# Mutating an antibody Fv against a bacterial monooxygenase

The target, a bacterial antibiotic biosynthesis monooxygenase: MGEIIVNAVLTVKAGLADQVFPILSTVYKATQNEPGCLRYTLHQSIENEHQFMLYEVYQDEAALEAHIASDHYKAYREQIELYLEDRQVTKYVEMTF

The starting Fv: VH: QVQLQESGPGLVKPSETLSLTCTVSGFSVSRYLLHWVRQAPGKGLEWLGVIIPFGRAYYNTPFTSRLTISVDTSKNQFSLKLSSVTAADTAVYYCARESKDTLDHWGQGTLVTVSS VL: EIVLTQSPDFQSVTPKEKVTITCRASQSVLKNLHWYQQKPDQSPKLLIKHVSTLESGIPSRFSGSGSGTDFTLTINSLEAEDAATYYCQQDLVIYDTFGQGTKLEIK

The two are predicted to dock like this:
Amino acid sequence: MGEIIVNAVLTVKAGLADQVFPILSTVYKATQNEPGCLRYTLHQSIENEHQFMLYEVYQDEAALEAHIASDHYKAYREQIELYLEDRQVTKYVEMTF
Amino acid sequence: QVQLQESGPGLVKPSETLSLTCTVSGFSVSRYLLHWVRQAPGKGLEWLGVIIPFGRAYYNTPFTSRLTISVDTSKNQFSLKLSSVTAADTAVYYCARESKDTLDHWGQGTLVTVSS
Amino acid sequence: EIVLTQSPDFQSVTPKEKVTITCRASQSVLKNLHWYQQKPDQSPKLLIKHVSTLESGIPSRFSGSGSGTDFTLTINSLEAEDAATYYCQQDLVIYDTFGQGTKLEIK
Repeated sequence: MGEIIVNAVLTVKAGLADQVFPILSTVYKATQNEPGCLRYTLHQSIENEHQFMLYEVYQDEAALEAHIASDHYKAYREQIELYLEDRQVTKYVEMTF
Repeated sequence: QVQLQESGPGLVKPSETLSLTCTVSGFSVSRYLLHWVRQAPGKGLEWLGVIIPFGRAYYNTPFTSRLTISVDTSKNQFSLKLSSVTAADTAVYYCARESKDTLDHWGQGTLVTVSS
Repeated sequence: EIVLTQSPDFQSVTPKEKVTITCRASQSVLKNLHWYQQKPDQSPKLLIKHVSTLESGIPSRFSGSGSGTDFTLTINSLEAEDAATYYCQQDLVIYDTFGQGTKLEIK
């Protein structure tokens, strides 16, 4: 199993995007310190200012498990929960031809 | 070539609003985090705030009620307004771009003096 | 709020000697700690990013180390042009903070 891609789509409760961005900015920046995280990018929807997307690439499953076990991941999950209307997380592997 | 240039009045009266513009070239203001930092004479750097894409801004706590940072994408500029100024707001004001976590390009700075 | 405390505030230094500047964070900033150099009458210039990575064009006599709460900037074989004020900065949280600065002067 090669790299693990994660796509996390976060829908923030109306009017609360300002409170959420600092939380997402911190987990984004802290995750850059993980050697097994190959890419971690934060996106805001141009169509819906309350929708954010994290695009994540991990070297392997152990690297993803290390991310989930990290203090910055746990803090982000605890801090953001009350601001979210929805969170959809999907894992992928790249299809190569 | 990435460049940032501050402009605005060098003298502002107490209780009035300090207004500065940062004109940039070599990049789009809509694609980067854009910061204002000031430095009072003989003092260190003081972070004021940042504006992110889509015009949302975050301010250092002491300035939350007085500071507005905004962007004008059509002119490729971003601006600072600081209301109700006092002599304590006398400083060199810098605009700066954040790329990959760091303030990698700074303007030359502009001195603003608050005096009667 | 994350407070960055530098030491020393001021140092008078001799060319060709090794200089060490420290930065201590009130809580962990991981490796989200950067160093800036400000020469007299100039804007700050990025020197070292993420603790130890030199910005392009920065001489190899500059190096950085540390993690978490304790960080060090080292200048090996100081040159006269290194007379400047040095600031550490964290960006782990969006509300950035700078250290108070360390001024180096040449004897």

Numbering is sequential along each chain. Antibody residues are marked VH or VL, and unmarked residues belong to the target.

The site is mostly helical. CDR-H2 covers Asp18, Phe21 and Pro22 and reaches Gln44 and Ile46 on a neighbouring strand and loop. CDR-L3 runs from Phe21 to Ala30, CDR-L1 meets Ala30 and Asn33, and VH Glu98 and VL Asp91 form salt bridges with Lys29.

All structures and binding outcomes here are computed, not measured. Each trial mutates the baseline, meaning the best design so far.

1. VH P53L is paired with VL N32D. VH Pro53 has no stable target contact, while VL Asn32 hydrogen-bonds to Asn33. The pair is predicted to be severely damaging. Both new side chains only graze the target. The lost hydrogen bond may contribute, as may a change in CDR-H2 shape without its proline.

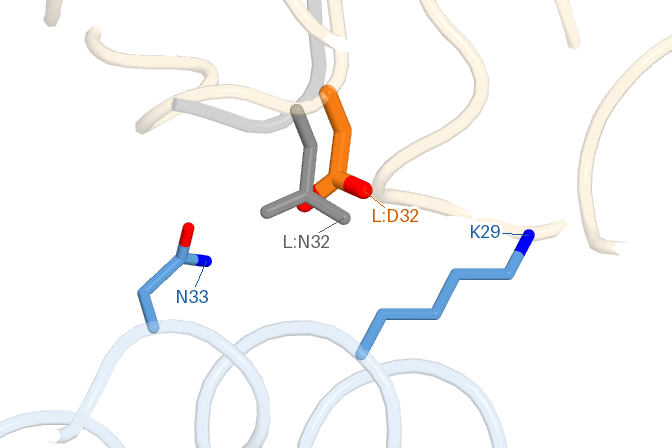
VL N32D near Lys29 and Asn33, with the old side chain gray, the new one orange and target residues blue. Each close-up shows one of several predicted models, with close polar atoms joined by dashes; the text counts only contacts that most of the models share.

2. VH P53T replaces the same proline, and VL L92N replaces a leucine that lies against Thr26, Lys29 and Ala30 and makes a backbone hydrogen bond to Thr26. A much weaker binder is expected. The variant cannot be placed reliably on the target, so its contacts are unknown, but polar asparagine is plausibly a poor substitute for leucine's nonpolar surface.

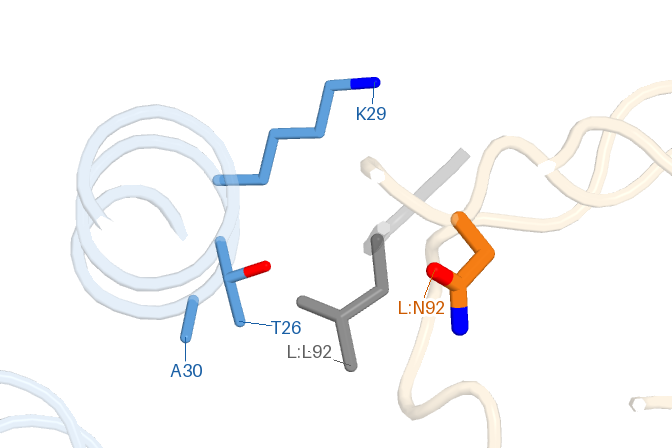
VL L92N with Thr26, Lys29 and Ala30.

3. VL L30Y and VL N32G alter the leucine touching Ala30 and the asparagine bonded to Asn33. This combination is predicted to be highly damaging. No dependable binding geometry emerges. Glycine cannot supply a side-chain hydrogen bond and tyrosine adds bulk, but their effects cannot be separated.

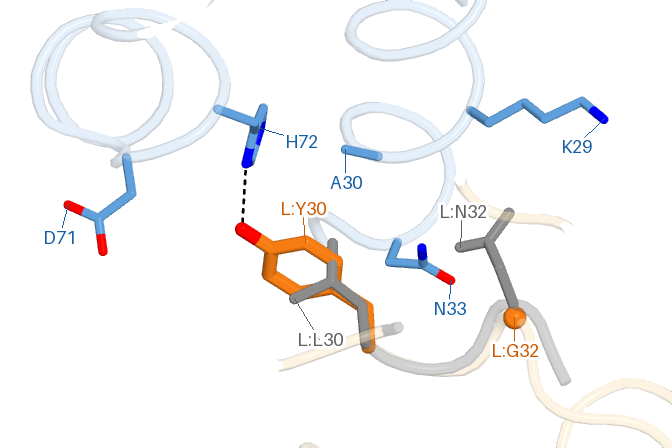
VL L30Y and VL N32G with Lys29, Ala30 and Asn33.

4. VH Y58K and VL I94M change two residues resting on Phe21 and Pro22; the tyrosine also hydrogen-bonds to the Asp18 backbone. The variant is expected to be a weaker binder. Lysine keeps that bond but loses the packing, and methionine retains only Pro22. Although VH Arg56 now reaches Phe21, thinner coverage of this hydrophobic patch probably explains the decline.

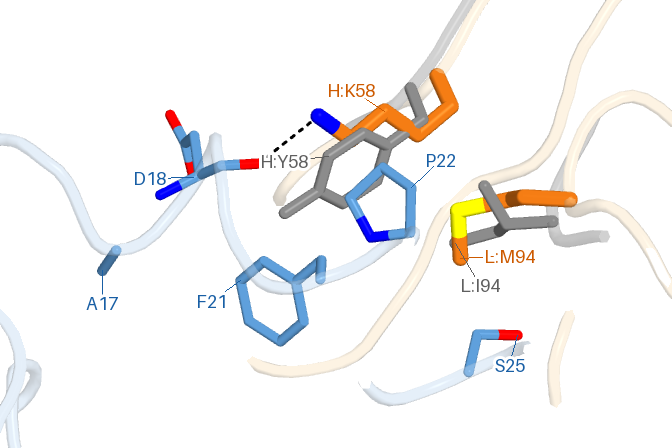
VH Y58K and VL I94M with Asp18, Phe21 and Pro22.

5. VL N32E changes the partner of Asn33, while VL I94F enlarges the residue on Phe21 and Pro22. Together they are predicted to be damaging. Those contacts survive, glutamate adds Lys29, phenylalanine adds Ser25, and VL Leu30 reaches Asn33. The contacts do not explain the loss, and gaining more evidently need not improve the fit.

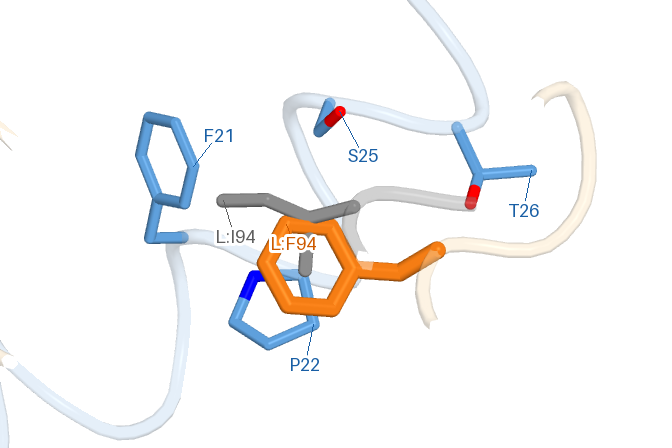
VL I94F with Phe21, Pro22, Ser25 and Thr26.

6. VL I94L exchanges the isoleucine on Phe21 and Pro22 for its isomer. The mutation is predicted to be advantageous and enters the baseline. Leucine touches the same two residues, and VL Asn32 gains a hydrogen bond to the Lys29 backbone. Moving the branch one carbon outward may let VL settle more comfortably against the helix.

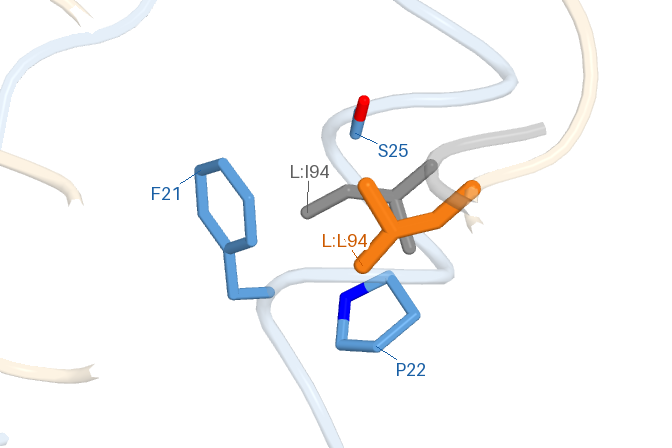
VL I94L with Phe21, Pro22 and Ser25.

7. VL L30N and VL L92W replace two leucines, the first touching Ala30 and the second spanning Thr26, Lys29 and Ala30. The result is expected to be a far weaker binder. As in trial 2, which also mutates VL Leu92, the bound arrangement is uncertain. Tryptophan may crowd the helix, and asparagine may sacrifice nonpolar contact.

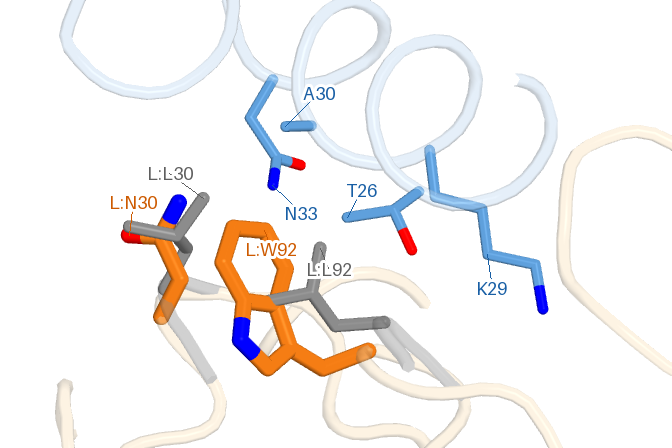
VL L92W and VL L30N with Thr26, Lys29, Ala30 and Asn33.

8. VL N32Q lengthens the amide side chain that now bonds to both Asn33 and the Lys29 backbone. It is predicted to be damaging. Glutamine keeps only the Asn33 bond, and a new one from the VL Lys31 backbone to Asn33 does not compensate. Asparagine seems to have the length needed to serve both partners.

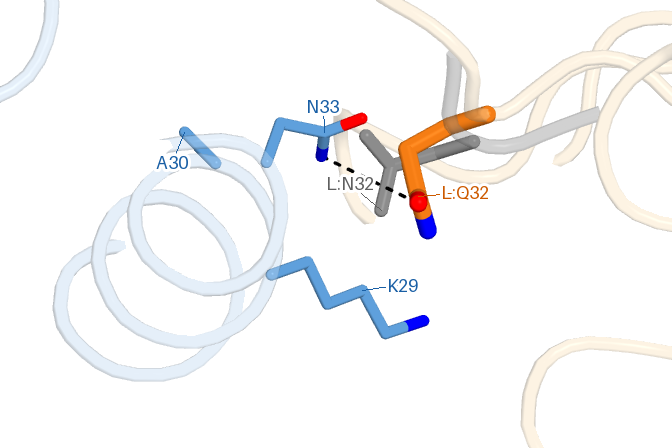
VL N32Q with Lys29, Ala30 and Asn33.

9. VH I52T changes a contact with Phe21, and VL D91N neutralizes an aspartate that holds Lys29 through a salt bridge, packing and a backbone hydrogen bond. A weaker binder is expected. Threonine still touches Phe21, but asparagine retains only the backbone bond. VH Phe54 also loses its packing against Ile46, and VH Tyr58 against Asp18. The missing charge pair is a likely cause, though it is not tested alone.

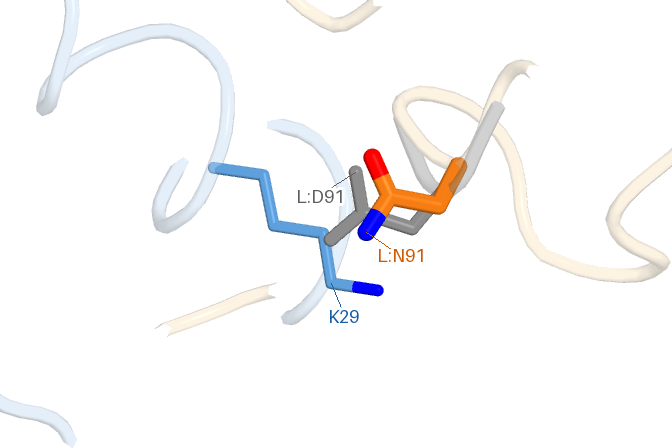
VL D91N beside Lys29.

10. VL D91W replaces that same partner of Lys29, and VL L94M replaces the leucine on Phe21 and Pro22. These mutations are predicted to be damaging. Methionine keeps both contacts. Tryptophan keeps the backbone bond and lies against Lys29, as VH Asp101 now does, but cannot form a salt bridge. This again suggests that charge matters at VL 91.

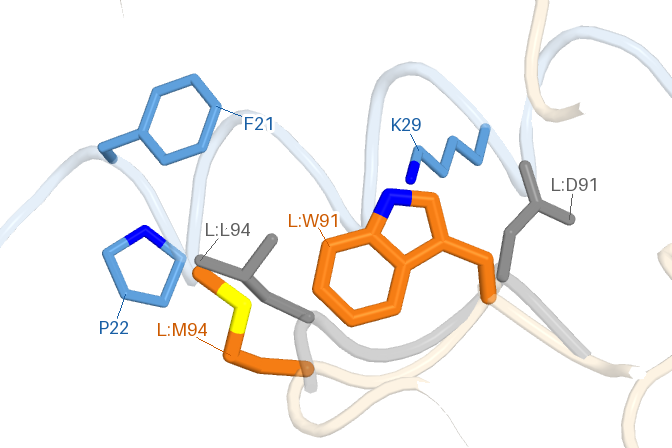
VL L94M and VL D91W with Phe21, Pro22 and Lys29.

11. VH I52T, at the Phe21 contact, is now paired with VL Y95P, which replaces a tyrosine with no persistent target contact. The variant is expected to be a stronger binder and becomes the baseline. Threonine stays on Phe21, proline makes no lasting contact, and VH Tyr58 stops packing against Asp18. The contacts offer no explanation. Proline may stiffen CDR-L3 favorably, but neither mutation is isolated.

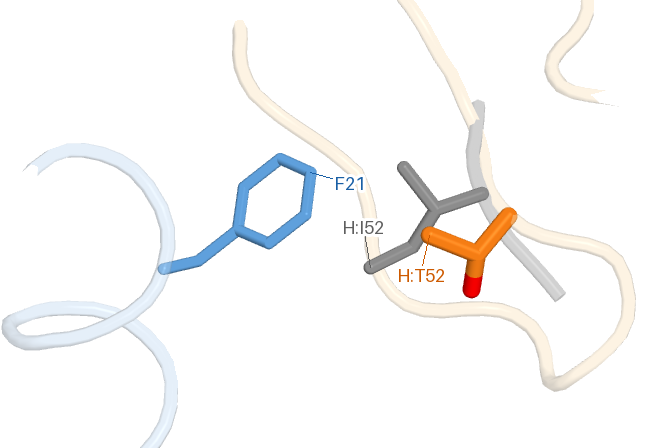
VH I52T beside Phe21.

12. VH Y58M removes the aromatic ring lying against Phe21 and Pro22. The change is predicted to be damaging. Methionine reaches both residues, so the difference probably lies in packing quality. Here, as with lysine in trial 4, a flexible chain may cover the patch less well than a flat, rigid ring.

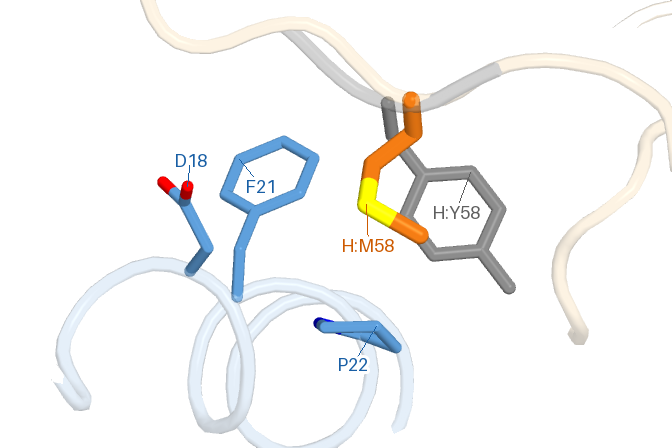
VH Y58M with Asp18, Phe21 and Pro22.

13. VH D101Y replaces an aspartate that only brushes Tyr28, Lys29 and Gln32, while VL N32D changes the amide linking Asn33 and the Lys29 backbone. This design is expected to be a weaker binder. Tyrosine packs against and hydrogen-bonds to Tyr28 and Gln32, and VL Leu30 gains Asn33. However, VL Asp32 bonds only to Asn33, and VH Glu98 loses its salt bridge. The looser hold on Lys29 may outweigh the gains.

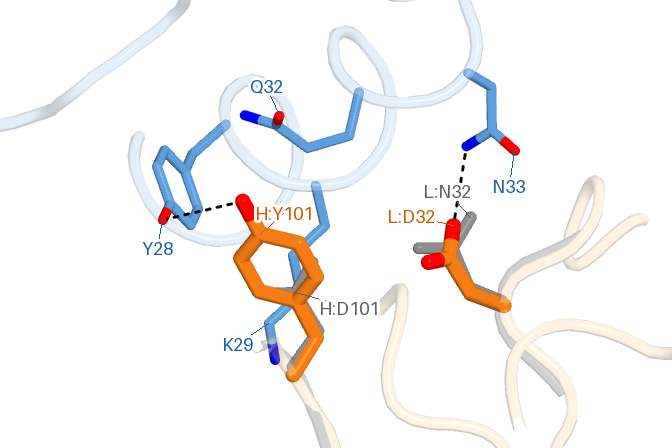
VH D101Y and VL N32D with Tyr28, Lys29, Gln32 and Asn33.

14. VH R56K replaces an arginine that touches Ala17 and Phe21 and pairs with Asp18, and VL N32Q again lengthens the partner of Lys29 and Asn33. The combination is predicted to be severely damaging. Lysine keeps the salt bridge but packs only against Asp18. Glutamine touches Lys29 yet shows the hydrogen-bond changes of trial 8. The larger penalty here suggests an added cost from uncovering Ala17 and Phe21, although the baselines differ.

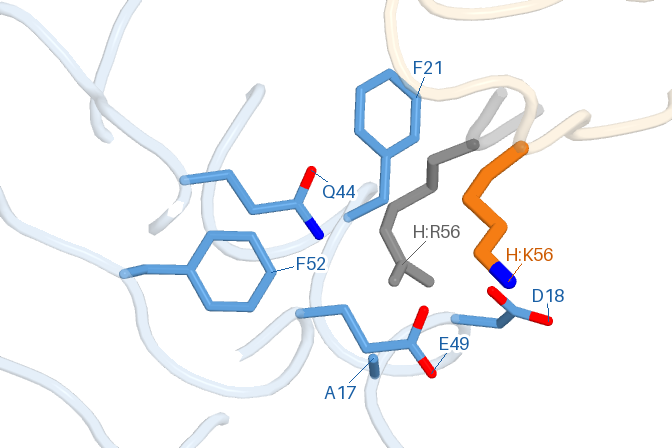
VH R56K with Ala17, Asp18, Phe21 and Gln44.

15. VL L92Y puts a ring in place of the leucine spanning Thr26, Lys29 and Ala30. A far weaker binder is expected. Tyrosine retains the Thr26 and Ala30 contacts but loses Lys29. New contacts from VH Tyr58 to Asp18 and a salt bridge from VH Asp101 to Lys29 do not compensate. With trials 2 and 7, this suggests a position closely fitted to leucine.

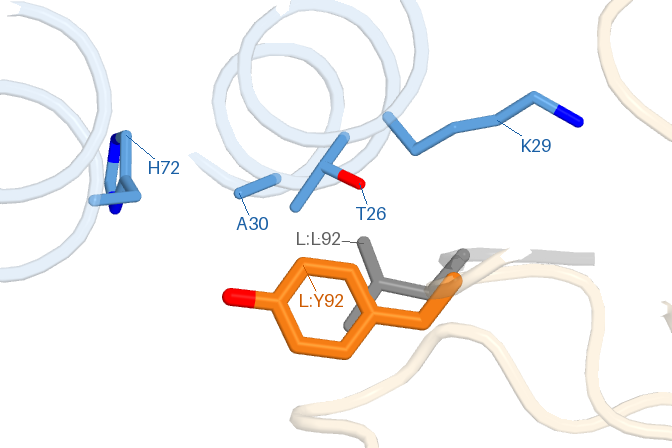
VL L92Y with Thr26, Lys29, Ala30 and His72.

16. VH F54L shrinks the residue on Ile46, and VH R56T removes the arginine that touches Ala17 and Phe21 and pairs with Asp18. The mutations are predicted to be advantageous, and both are kept. Leucine contacts Gln44 and Ile46, while VH Thr56 lies against Ala17, Asp18 and Phe21. VH Thr52 and VH Thr56 both hydrogen-bond to Gln44, the VH Ala57 backbone bonds to Asp18, and VL Asn32 adds packing against Lys29. Smaller side chains may let CDR-H2 sit closer, more than repaying the lost salt bridge.

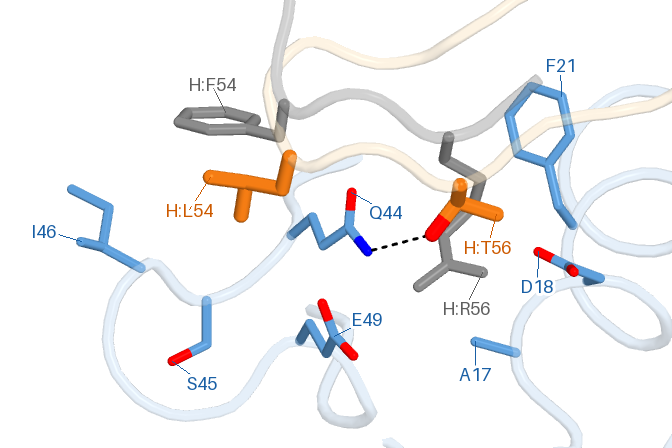
VH R56T and VH F54L with Ala17, Asp18, Phe21, Gln44 and Ile46.

The best design carries I52T, F54L and R56T in VH and I94L and Y95P in VL. Its interface is modelled with confidence, and it is expected to be a much stronger binder than the starting Fv.

Its sequence: VH: QVQLQESGPGLVKPSETLSLTCTVSGFSVSRYLLHWVRQAPGKGLEWLGVITPLGTAYYNTPFTSRLTISVDTSKNQFSLKLSSVTAADTAVYYCARESKDTLDHWGQGTLVTVSS VL: EIVLTQSPDFQSVTPKEKVTITCRASQSVLKNLHWYQQKPDQSPKLLIKHVSTLESGIPSRFSGSGSGTDFTLTINSLEAEDAATYYCQQDLVLPDTFGQGTKLEIK

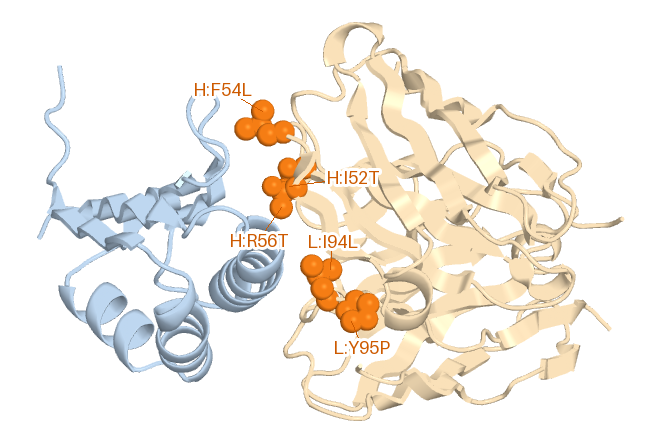
The final complex, with the target pale blue, the Fv pale orange and side chains that differ from the start as orange spheres.

Against this target, the predictions favor closely fitted nonpolar side chains along the helix: tyrosine at VH 58 and leucine at VL 94 over Phe21 and Pro22, and especially leucine at VL 92 across Thr26, Lys29 and Ala30. They favor acidic residues around Lys29, at VL 91, VH 98 and VH 101, with asparagine at VL 32 linking the Lys29 backbone to Asn33. Near Gln44 and Ile46 they favor threonines at VH 52 and VH 56 with leucine at VH 54, although these are tested only in combinations. They argue against aromatic bulk at VL 92, flexible chains at VH 58, longer or acidic residues at VL 32, and trading salt bridges to Lys29 for contacts elsewhere.